# Fitting a minibinder to a Novosphingobium aminoglycoside-2''-adenylyltransferase

How does a small protein grip a surface where acidic, basic and nonpolar side chains sit close together? Burying a charge costs energy unless a partner replaces the water it loses, while nonpolar groups need a snug fit. This site on aminoglycoside-2''-adenylyltransferase from Novosphingobium poses both problems to a 70-residue minibinder.

Target sequence: MTLAAPLRSTLLAVADVMAPARHDWWIVASAALALHGVEVGDVRDVDVLIDPRDAAAVLDPLGLKPAVGRSDGRFRSDLFVTWTSAALPIELFAGFDVFDGATWRGVIPTSREPISVGDSIIWVPSRADLHAMLLRFGRDKDIARAALLNPSDPFPSRSGSA

Starting binder: MKLTYEEFVEILRENGELKIGDVVYRLREIEDNGEIELVFLVFKDGEFDRSYSSKEELEEFKKYFEKIEV

Predicted complex (target, then binder):
Amino acid sequence: MTLAAPLRSTLLAVADVMAPARHDWWIVASAALALHGVEVGDVRDVDVLIDPRDAAAVLDPLGLKPAVGRSDGRFRSDLFVTWTSAALPIELFAGFDVFDGATWRGVIPTSREPISVGDSIIWVPSRADLHAMLLRFGRDKDIARAALLNPSDPFPSRSGSA
Amino acid sequence: MKLTYEEFVEILRENGELKIGDVVYRLREIEDNGEIELVFLVFKDGEFDRSYSSKEELEEFKKYFEKIEV
Repeated sequence: MTLAAPLRSTLLAVADVMAPARHDWWIVASAALALHGVEVGDVRDVDVLIDPRDAAAVLDPLGLKPAVGRSDGRFRSDLFVTWTSAALPIELFAGFDVFDGATWRGVIPTSREPISVGDSIIWVPSRADLHAMLLRFGRDKDIARAALLNPSDPFPSRSGSA
Repeated sequence: MKLTYEEFVEILRENGELKIGDVVYRLREIEDNGEIELVFLVFKDGEFDRSYSSKEELEEFKKYFEKIEV
């Protein structure tokens, strides 16, 4: 796959920053879609879901102090911080919950896949996990992006054929 | 006054967080390999300071906890 130079450079920085991690972490959202080969247009930041147990080990060397994250009543996280020294902003967050209309539900992928970037490994959720995450995020853009993850459905819907 | 560890955990489960002075404690429960691990998050002045895990750092957390005064 061919990655735009700012994204590639940022992903290499993520791999370096995440080297102290002892638990799973993932690139998520638009950068993860790009890593799966989905055309998402201009990727403007990189979202990294980390384990709260790794937060100090990853963030202290960077001099970063995360806080509780909140967004529009739909998303929240125990820890959120933006690191802006790479080519693109890197958003690091842990303890991620999404509101489903009644209750807050934790969002942690159940799998991860390695993607080689230069000599580094970047972790992403499987296509299936990323698809499920996007549907749970539920914004119009997330649903549209979830649909792009299945453009090669080997059994297209008959309603789509009719 | 001081809280027992069990009382501290129950308060965090019921209230989501506990503030003592300028320090806020939050609890994130993580399911890992079919087991629940308690992760305690410590915030000072609104910023994350460190975490403790019930599996890996319980004795260290207990020492830290014993310095907490309600």

All structures and binding effects here are computed, and none is measured. Each round mutates the current lead, initially the starting binder, and is judged against it. Residues belong to the binder unless marked as the target's.

## The middle strands

Problem 1: Categorise E37K/L41Q: is it predicted to enhance affinity, reduce it, or be neutral?

Solution: Strongly affinity-reducing in the prediction, with no reliable bound structure. On strand 3, Glu37 forms a salt bridge with target Arg53, and Leu41 rests against target Asp78. Lysine could repel that arginine and glutamine makes a nonpolar contact polar, but their effects cannot be separated. The starting binder stays.

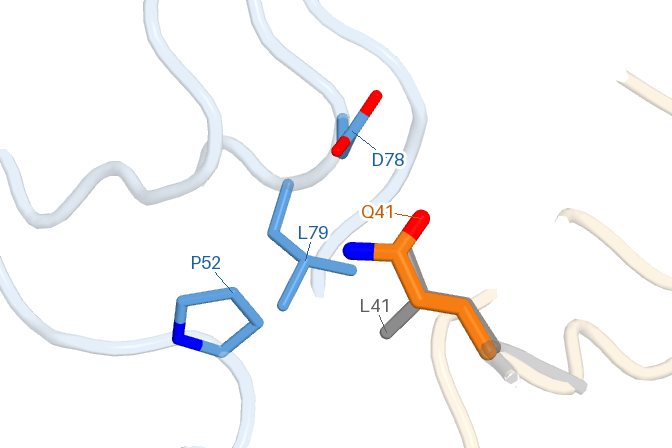
L41Q laid onto the earlier pose near target Pro52, Asp78 and Leu79, with the old side chain gray, the new one orange and target residues blue. Throughout, dashed lines are the polar contacts of just the one model drawn; the text follows the consensus of the predictions, so the two can differ.

Problem 2: Consider R28H/I30N. Does it raise, lower, or preserve predicted binding?

Solution: Lowers it sharply, leaving the pose uncertain. On strand 2, Arg28 bridges target Asp78 and Asp97 and hydrogen-bonds to the target's Gly95 backbone, while Ile30 covers target Pro52 and Arg53. Shorter, mostly neutral histidine and polar asparagine probably cannot fill those roles. Neither is kept.

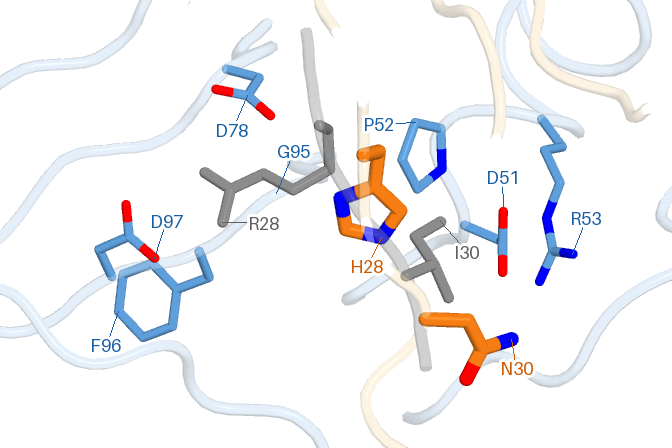
R28H/I30N laid onto the earlier pose near target Pro52, Arg53, Asp78 and Asp97.

Problem 3: Might R26V/S51W be expected to bind the target more poorly?

Solution: Yes, poorer binding is expected. On strand 2, Val26 touches target Asp78 but gives up arginine's salt bridge to it and contact with target Val68. On strand 4, Trp51 leans against target Arg53 and hydrogen-bonds to its backbone, where serine only grazed it, while Glu37 loses its close fit there. The losses apparently outweigh both these gains and relief from like-charged target Arg70. The lead stands.

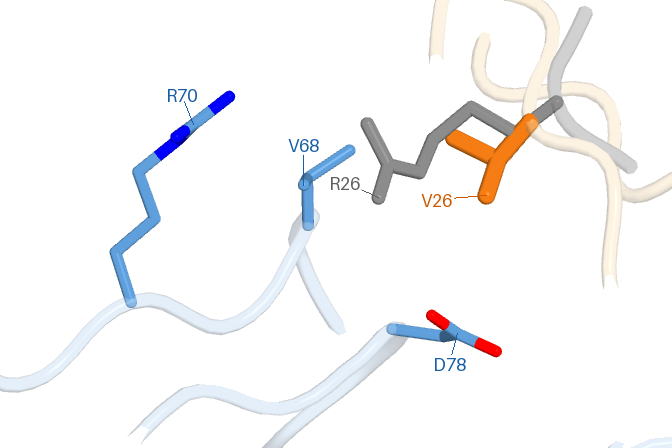
R26V beside target Val68, Arg70 and Asp78.

Problem 4: Could you tell me whether E37W/V39Q is predicted to lose or gain affinity?

Solution: It loses heavily in the prediction, and no trustworthy complex emerges. Glu37 and Val39 both meet target Arg53. Tryptophan may crowd this spot, or glutamine may spoil valine's nonpolar contact. Both are dropped.

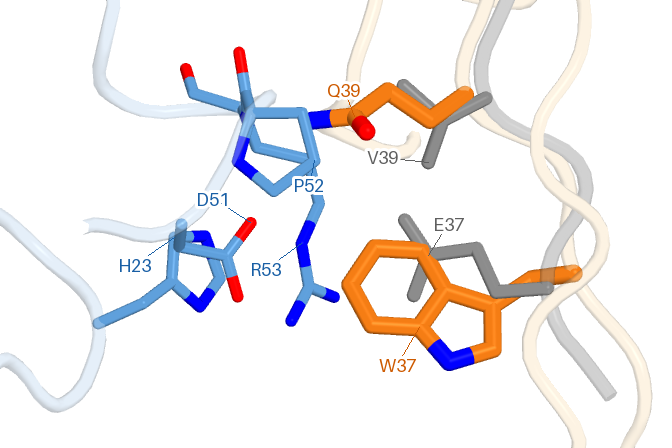
E37W/V39Q laid onto the earlier pose near target His23, Asp51, Pro52 and Arg53.

## The hairpin of strands 3 and 4

Problem 5: Categorise L41G/G46L by predicted effect: enhancing, reducing, or neutral?

Solution: Greatly affinity-reducing in the model, which cannot place the binder reliably. Glycine removes the side chain touching target Asp78. Loop residue Gly46 only brushes target Pro66 and Ala67, but its flexibility may help the chain turn. The pair is discarded.

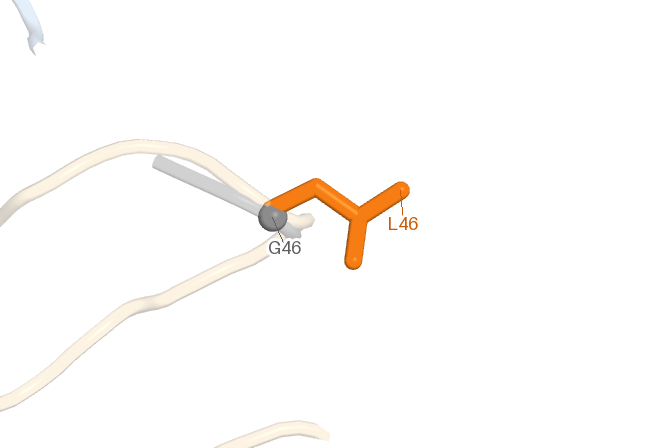
G46L laid onto the earlier pose, with no target residue close enough to draw.

Problem 6: Consider E37F/F48G. Does modelled binding rise, fall, or hold?

Solution: It falls steeply, without a dependable pose. Phe48, on strand 4, nestles among target Ala55, Ala56, Pro66 and Leu79, with a backbone hydrogen bond to that proline. Glycine would leave this nonpolar patch uncovered, a plausible cause, although Glu37's salt bridge goes too. The lead is unchanged.

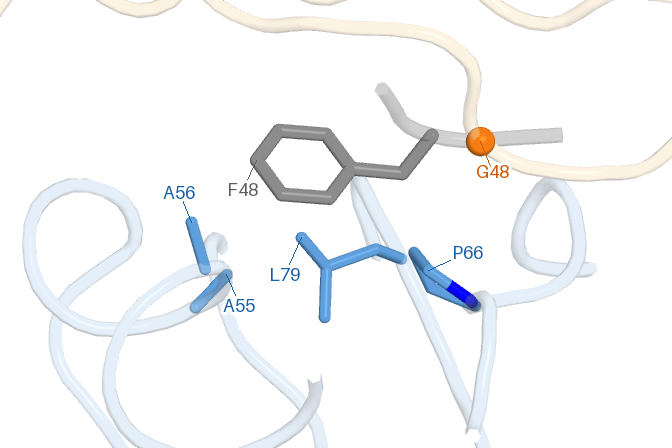
F48G beside target Ala55, Ala56, Pro66 and Leu79.

## The charged contacts

Problem 7: Might R26Y/E47D be expected to bind more poorly?

Solution: Yes, far poorer binding is expected, and the docking becomes uncertain. Tyrosine cannot reproduce Arg26's salt bridge to target Asp78. On strand 4, aspartate may be too short to lie against target Lys65 as Glu47 does. Neither carries forward.

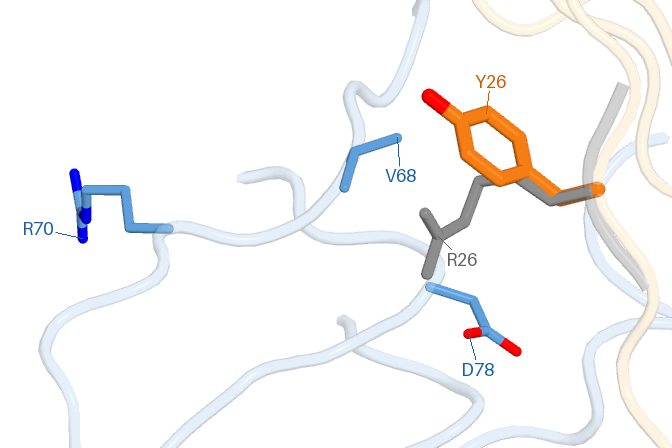
R26Y beside target Val68, Arg70 and Asp78.

Problem 8: Would you tell me whether R28G/D32L loses or gains predicted affinity?

Solution: A large loss is predicted, with no convincing binding mode. Both mutations erase strand 2 salt bridges: Arg28's to target Asp78 and Asp97, and Asp32's to target Arg53. Those charges are presumably left without partners. The starting binder remains.

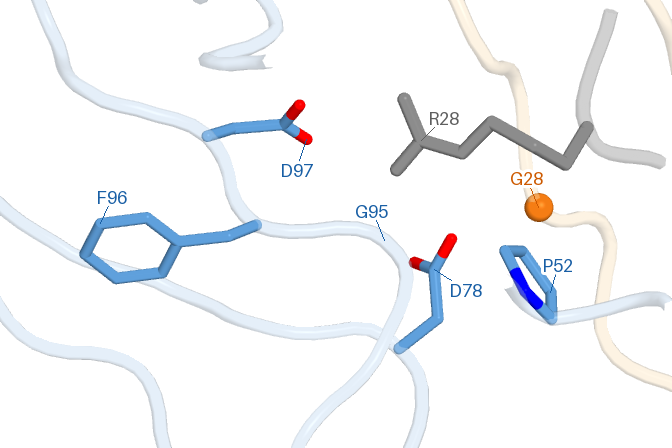
R28G beside target Asp78, Gly95, Phe96 and Asp97.

Problem 9: Categorise V24T/D32E: enhancing, reducing, or neutral for predicted affinity?

Solution: Affinity-enhancing, the model says. Glu32 keeps the salt bridge to target Arg53, despite approaching like-charged target Asp51. Its extra reach may improve the geometry. Position 24, on strand 2, has no lasting target contact before or after, though threonine could help indirectly. This variant becomes the current lead.

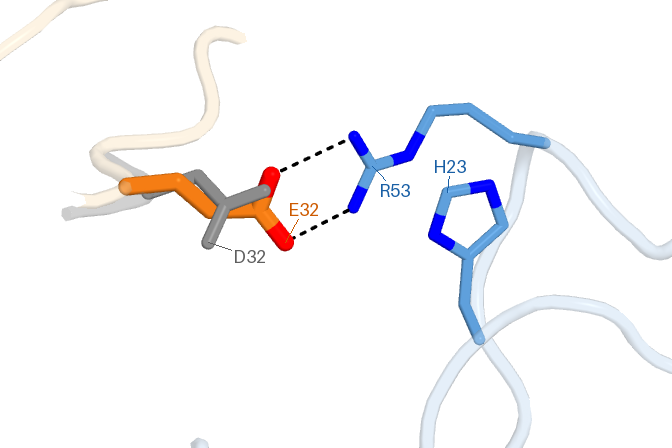
D32E beside target His23 and Arg53.

## Around target Arg53, Asp78 and Leu79

Problem 10: Consider E37V/F43Y. Does it raise, lower, or preserve computed binding?

Solution: Raises it. On strand 3, Tyr43 keeps phenylalanine's contacts with target Val68 and Leu79, loses target Ala67, and adds a hydrogen bond to the target's Asp78 backbone. Val37 gives up the salt bridge and only skims target Arg53, which the binder's Ser53 now touches. The new hydrogen bond may help, as may valine's preference for strands. Both join the current lead.

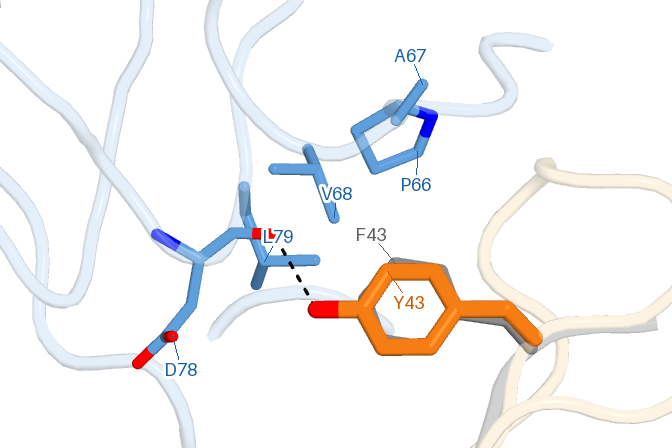
F43Y beside target Ala67, Val68, Asp78 and Leu79.

Problem 11: Might R28H/L41Y be expected to bind more poorly?

Solution: Yes, much weaker binding is expected, with no credible pose. Histidine again replaces the arginine spanning target Asp78 and Asp97, while tyrosine may crowd Leu41's spot against that same Asp78. Both are set aside.

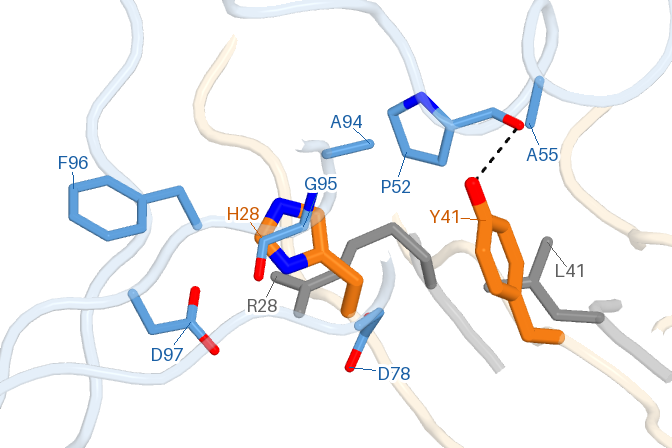
R28H/L41Y beside target Pro52, Asp78, Gly95 and Asp97.

Problem 12: Can you tell me whether I30E/Y43I is predicted to lose or gain affinity?

Solution: It suffers a major predicted loss, and its placement is unresolved. Glutamate brings charge to Ile30's nonpolar contact with target Pro52, which nearby target Arg53 may not offset. Isoleucine lacks Tyr43's ring and hydroxyl. The current lead holds.

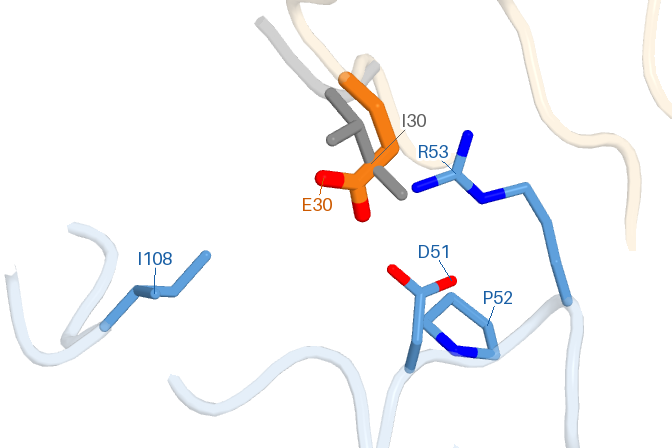
I30E beside target Asp51, Pro52 and Arg53.

Problem 13: Categorise Y43F/F48M: is the predicted effect enhancing, reducing, or neutral?

Solution: Affinity-reducing in the prediction. Phe43 regains target Ala67 but loses the hydrogen bond to target Asp78. Met48 retains target Ala55 and Pro66 but lets go of target Ala56 and Leu79. Arg26 trades its salt bridge for hydrogen bonds to the backbone of target Gly69, Ser77 and Asp78, which apparently do not compensate. Tyr43 and Phe48 stay.

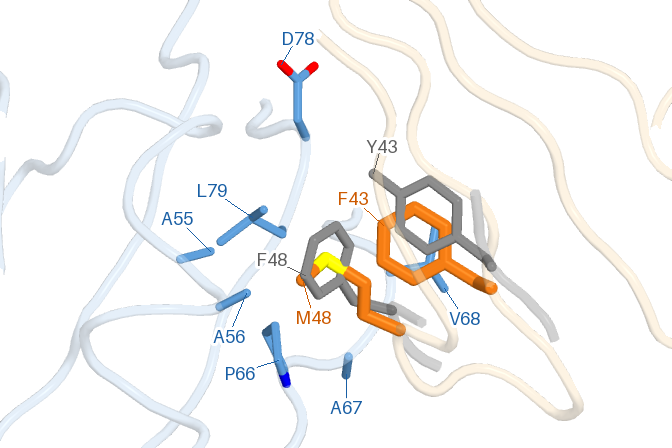
Y43F/F48M beside target Ala55, Ala56, Pro66, Asp78 and Leu79.

## The helices and the sheet's edge

Problem 14: Consider Y5F/E66K. Does predicted binding rise, fall, or hold?

Solution: It holds about level. These positions, in helices 1 and 2, make no steady target contact in either form, which probably explains why even a charge reversal changes little. The current lead is retained.

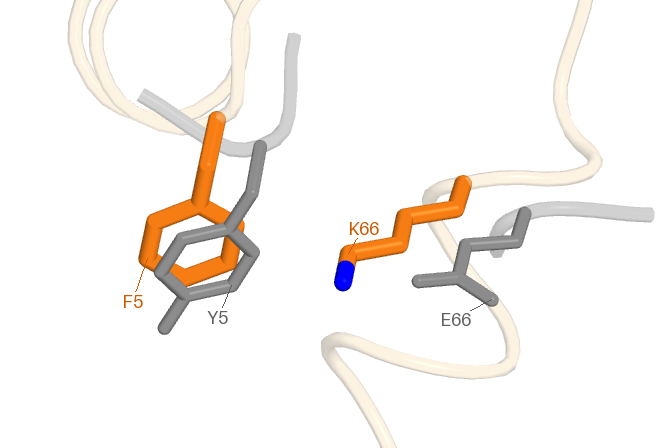
Y5F/E66K, with no target residue close enough to draw.

Problem 15: Might Y43P/S53V be expected to bind more poorly?

Solution: Yes, a severe drop is expected, and the complex is poorly defined. Proline removes Tyr43's ring and hydroxyl and probably distorts strand 3. Valine also alters strand 4 where Ser53 meets target Arg53. Neither is adopted.

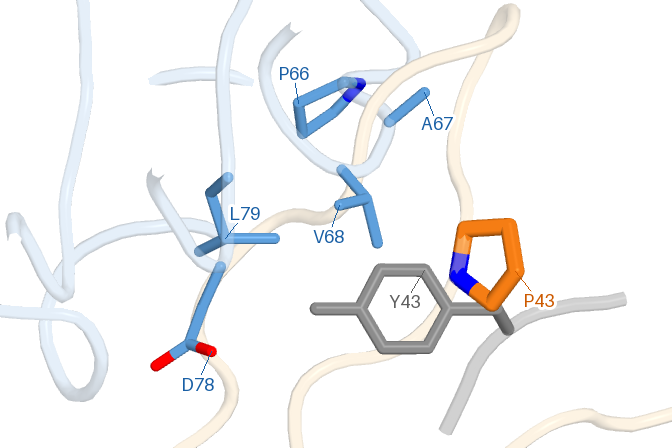
Y43P laid onto the earlier pose near target Val68, Asp78 and Leu79.

Problem 16: Could you say whether E32Q/F48I loses or gains predicted affinity?

Solution: It loses a great deal in the model. Gln32 offers target Arg53 a hydrogen bond in place of a salt bridge. Ile48 keeps the backbone bond and touches target Pro66 and Leu79, but misses target Ala55 and Ala56. Arg26 also nears like-charged target Arg76. Each change could contribute, and the current lead stays.

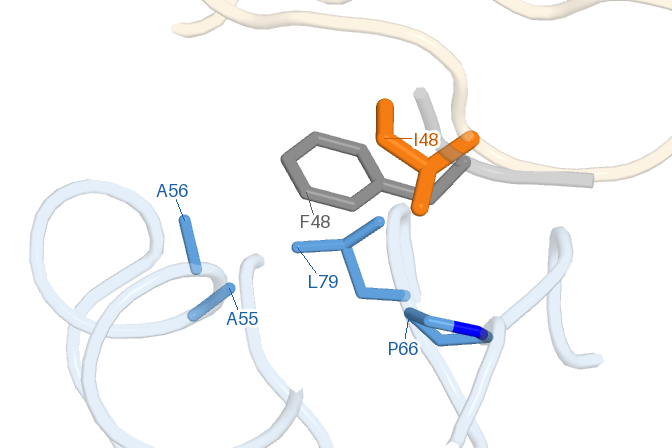
F48I beside target Ala55, Ala56, Pro66 and Leu79.

Problem 17: Categorise D45N/E69Q: predicted to enhance affinity, reduce it, or be neutral?

Solution: Affinity-enhancing, as computed. Neither loop position 45 nor helix 2 position 69 steadily touches the target, before or after losing its negative charge. Elsewhere, Ser51 gains a hydrogen bond to the target's Pro52 backbone, and Ile30 slips off target Arg53. The contacts do not clearly explain the gain. Both mutations are kept.

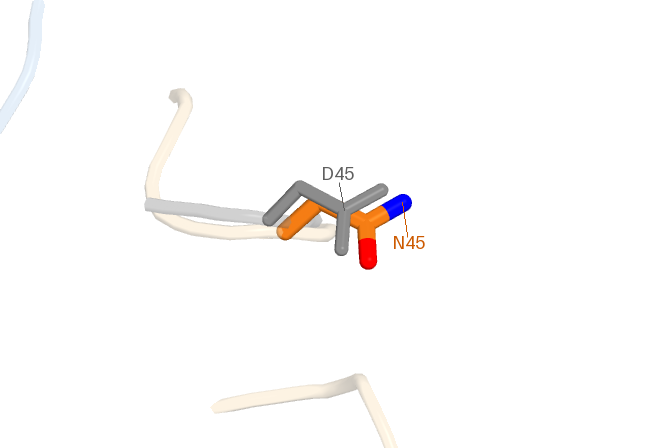
D45N, with no target residue close enough to draw.

## What this target wants from a binder

The best design carries V24T/D32E/E37V/F43Y/D45N/E69Q. It is predicted to bind far better than the start, with a confidently modelled interface.

Final binder: MKLTYEEFVEILRENGELKIGDVTYRLREIEENGEIVLVFLVYKNGEFDRSYSSKEELEEFKKYFEKIQV

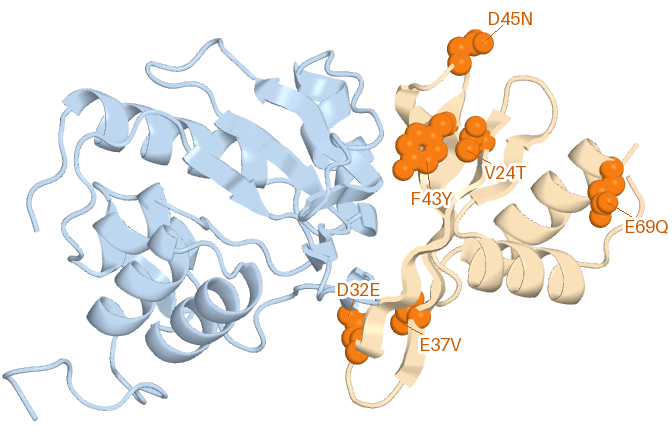
The final complex, with the target pale blue, the binder pale orange and side chains that differ from the start as orange spheres.

Because mutations came in pairs, single-position preferences are inferences. The predictions favor arginines at 26 and 28 facing target Asp78, with Arg28 also reaching target Asp97, and glutamate at 32 facing target Arg53. Position 37 can do without its acid, since valine serves in the best design.

They also favor phenylalanine at 48, spanning target Ala55, Ala56, Pro66 and Leu79, and tyrosine at 43, pairing nonpolar contact with a hydrogen bond to the target's backbone. Aliphatic Ile30, Val39 and Leu41 fill the space against target Pro52, Arg53 and Asp78, supported by Glu47, Ser51 and Ser53 along strand 4.

The predictions argue against replacing either arginine, neutralising position 32, removing the rings at 43 and 48, making the aliphatic contacts polar, or putting glycine or proline at contact positions in the strands.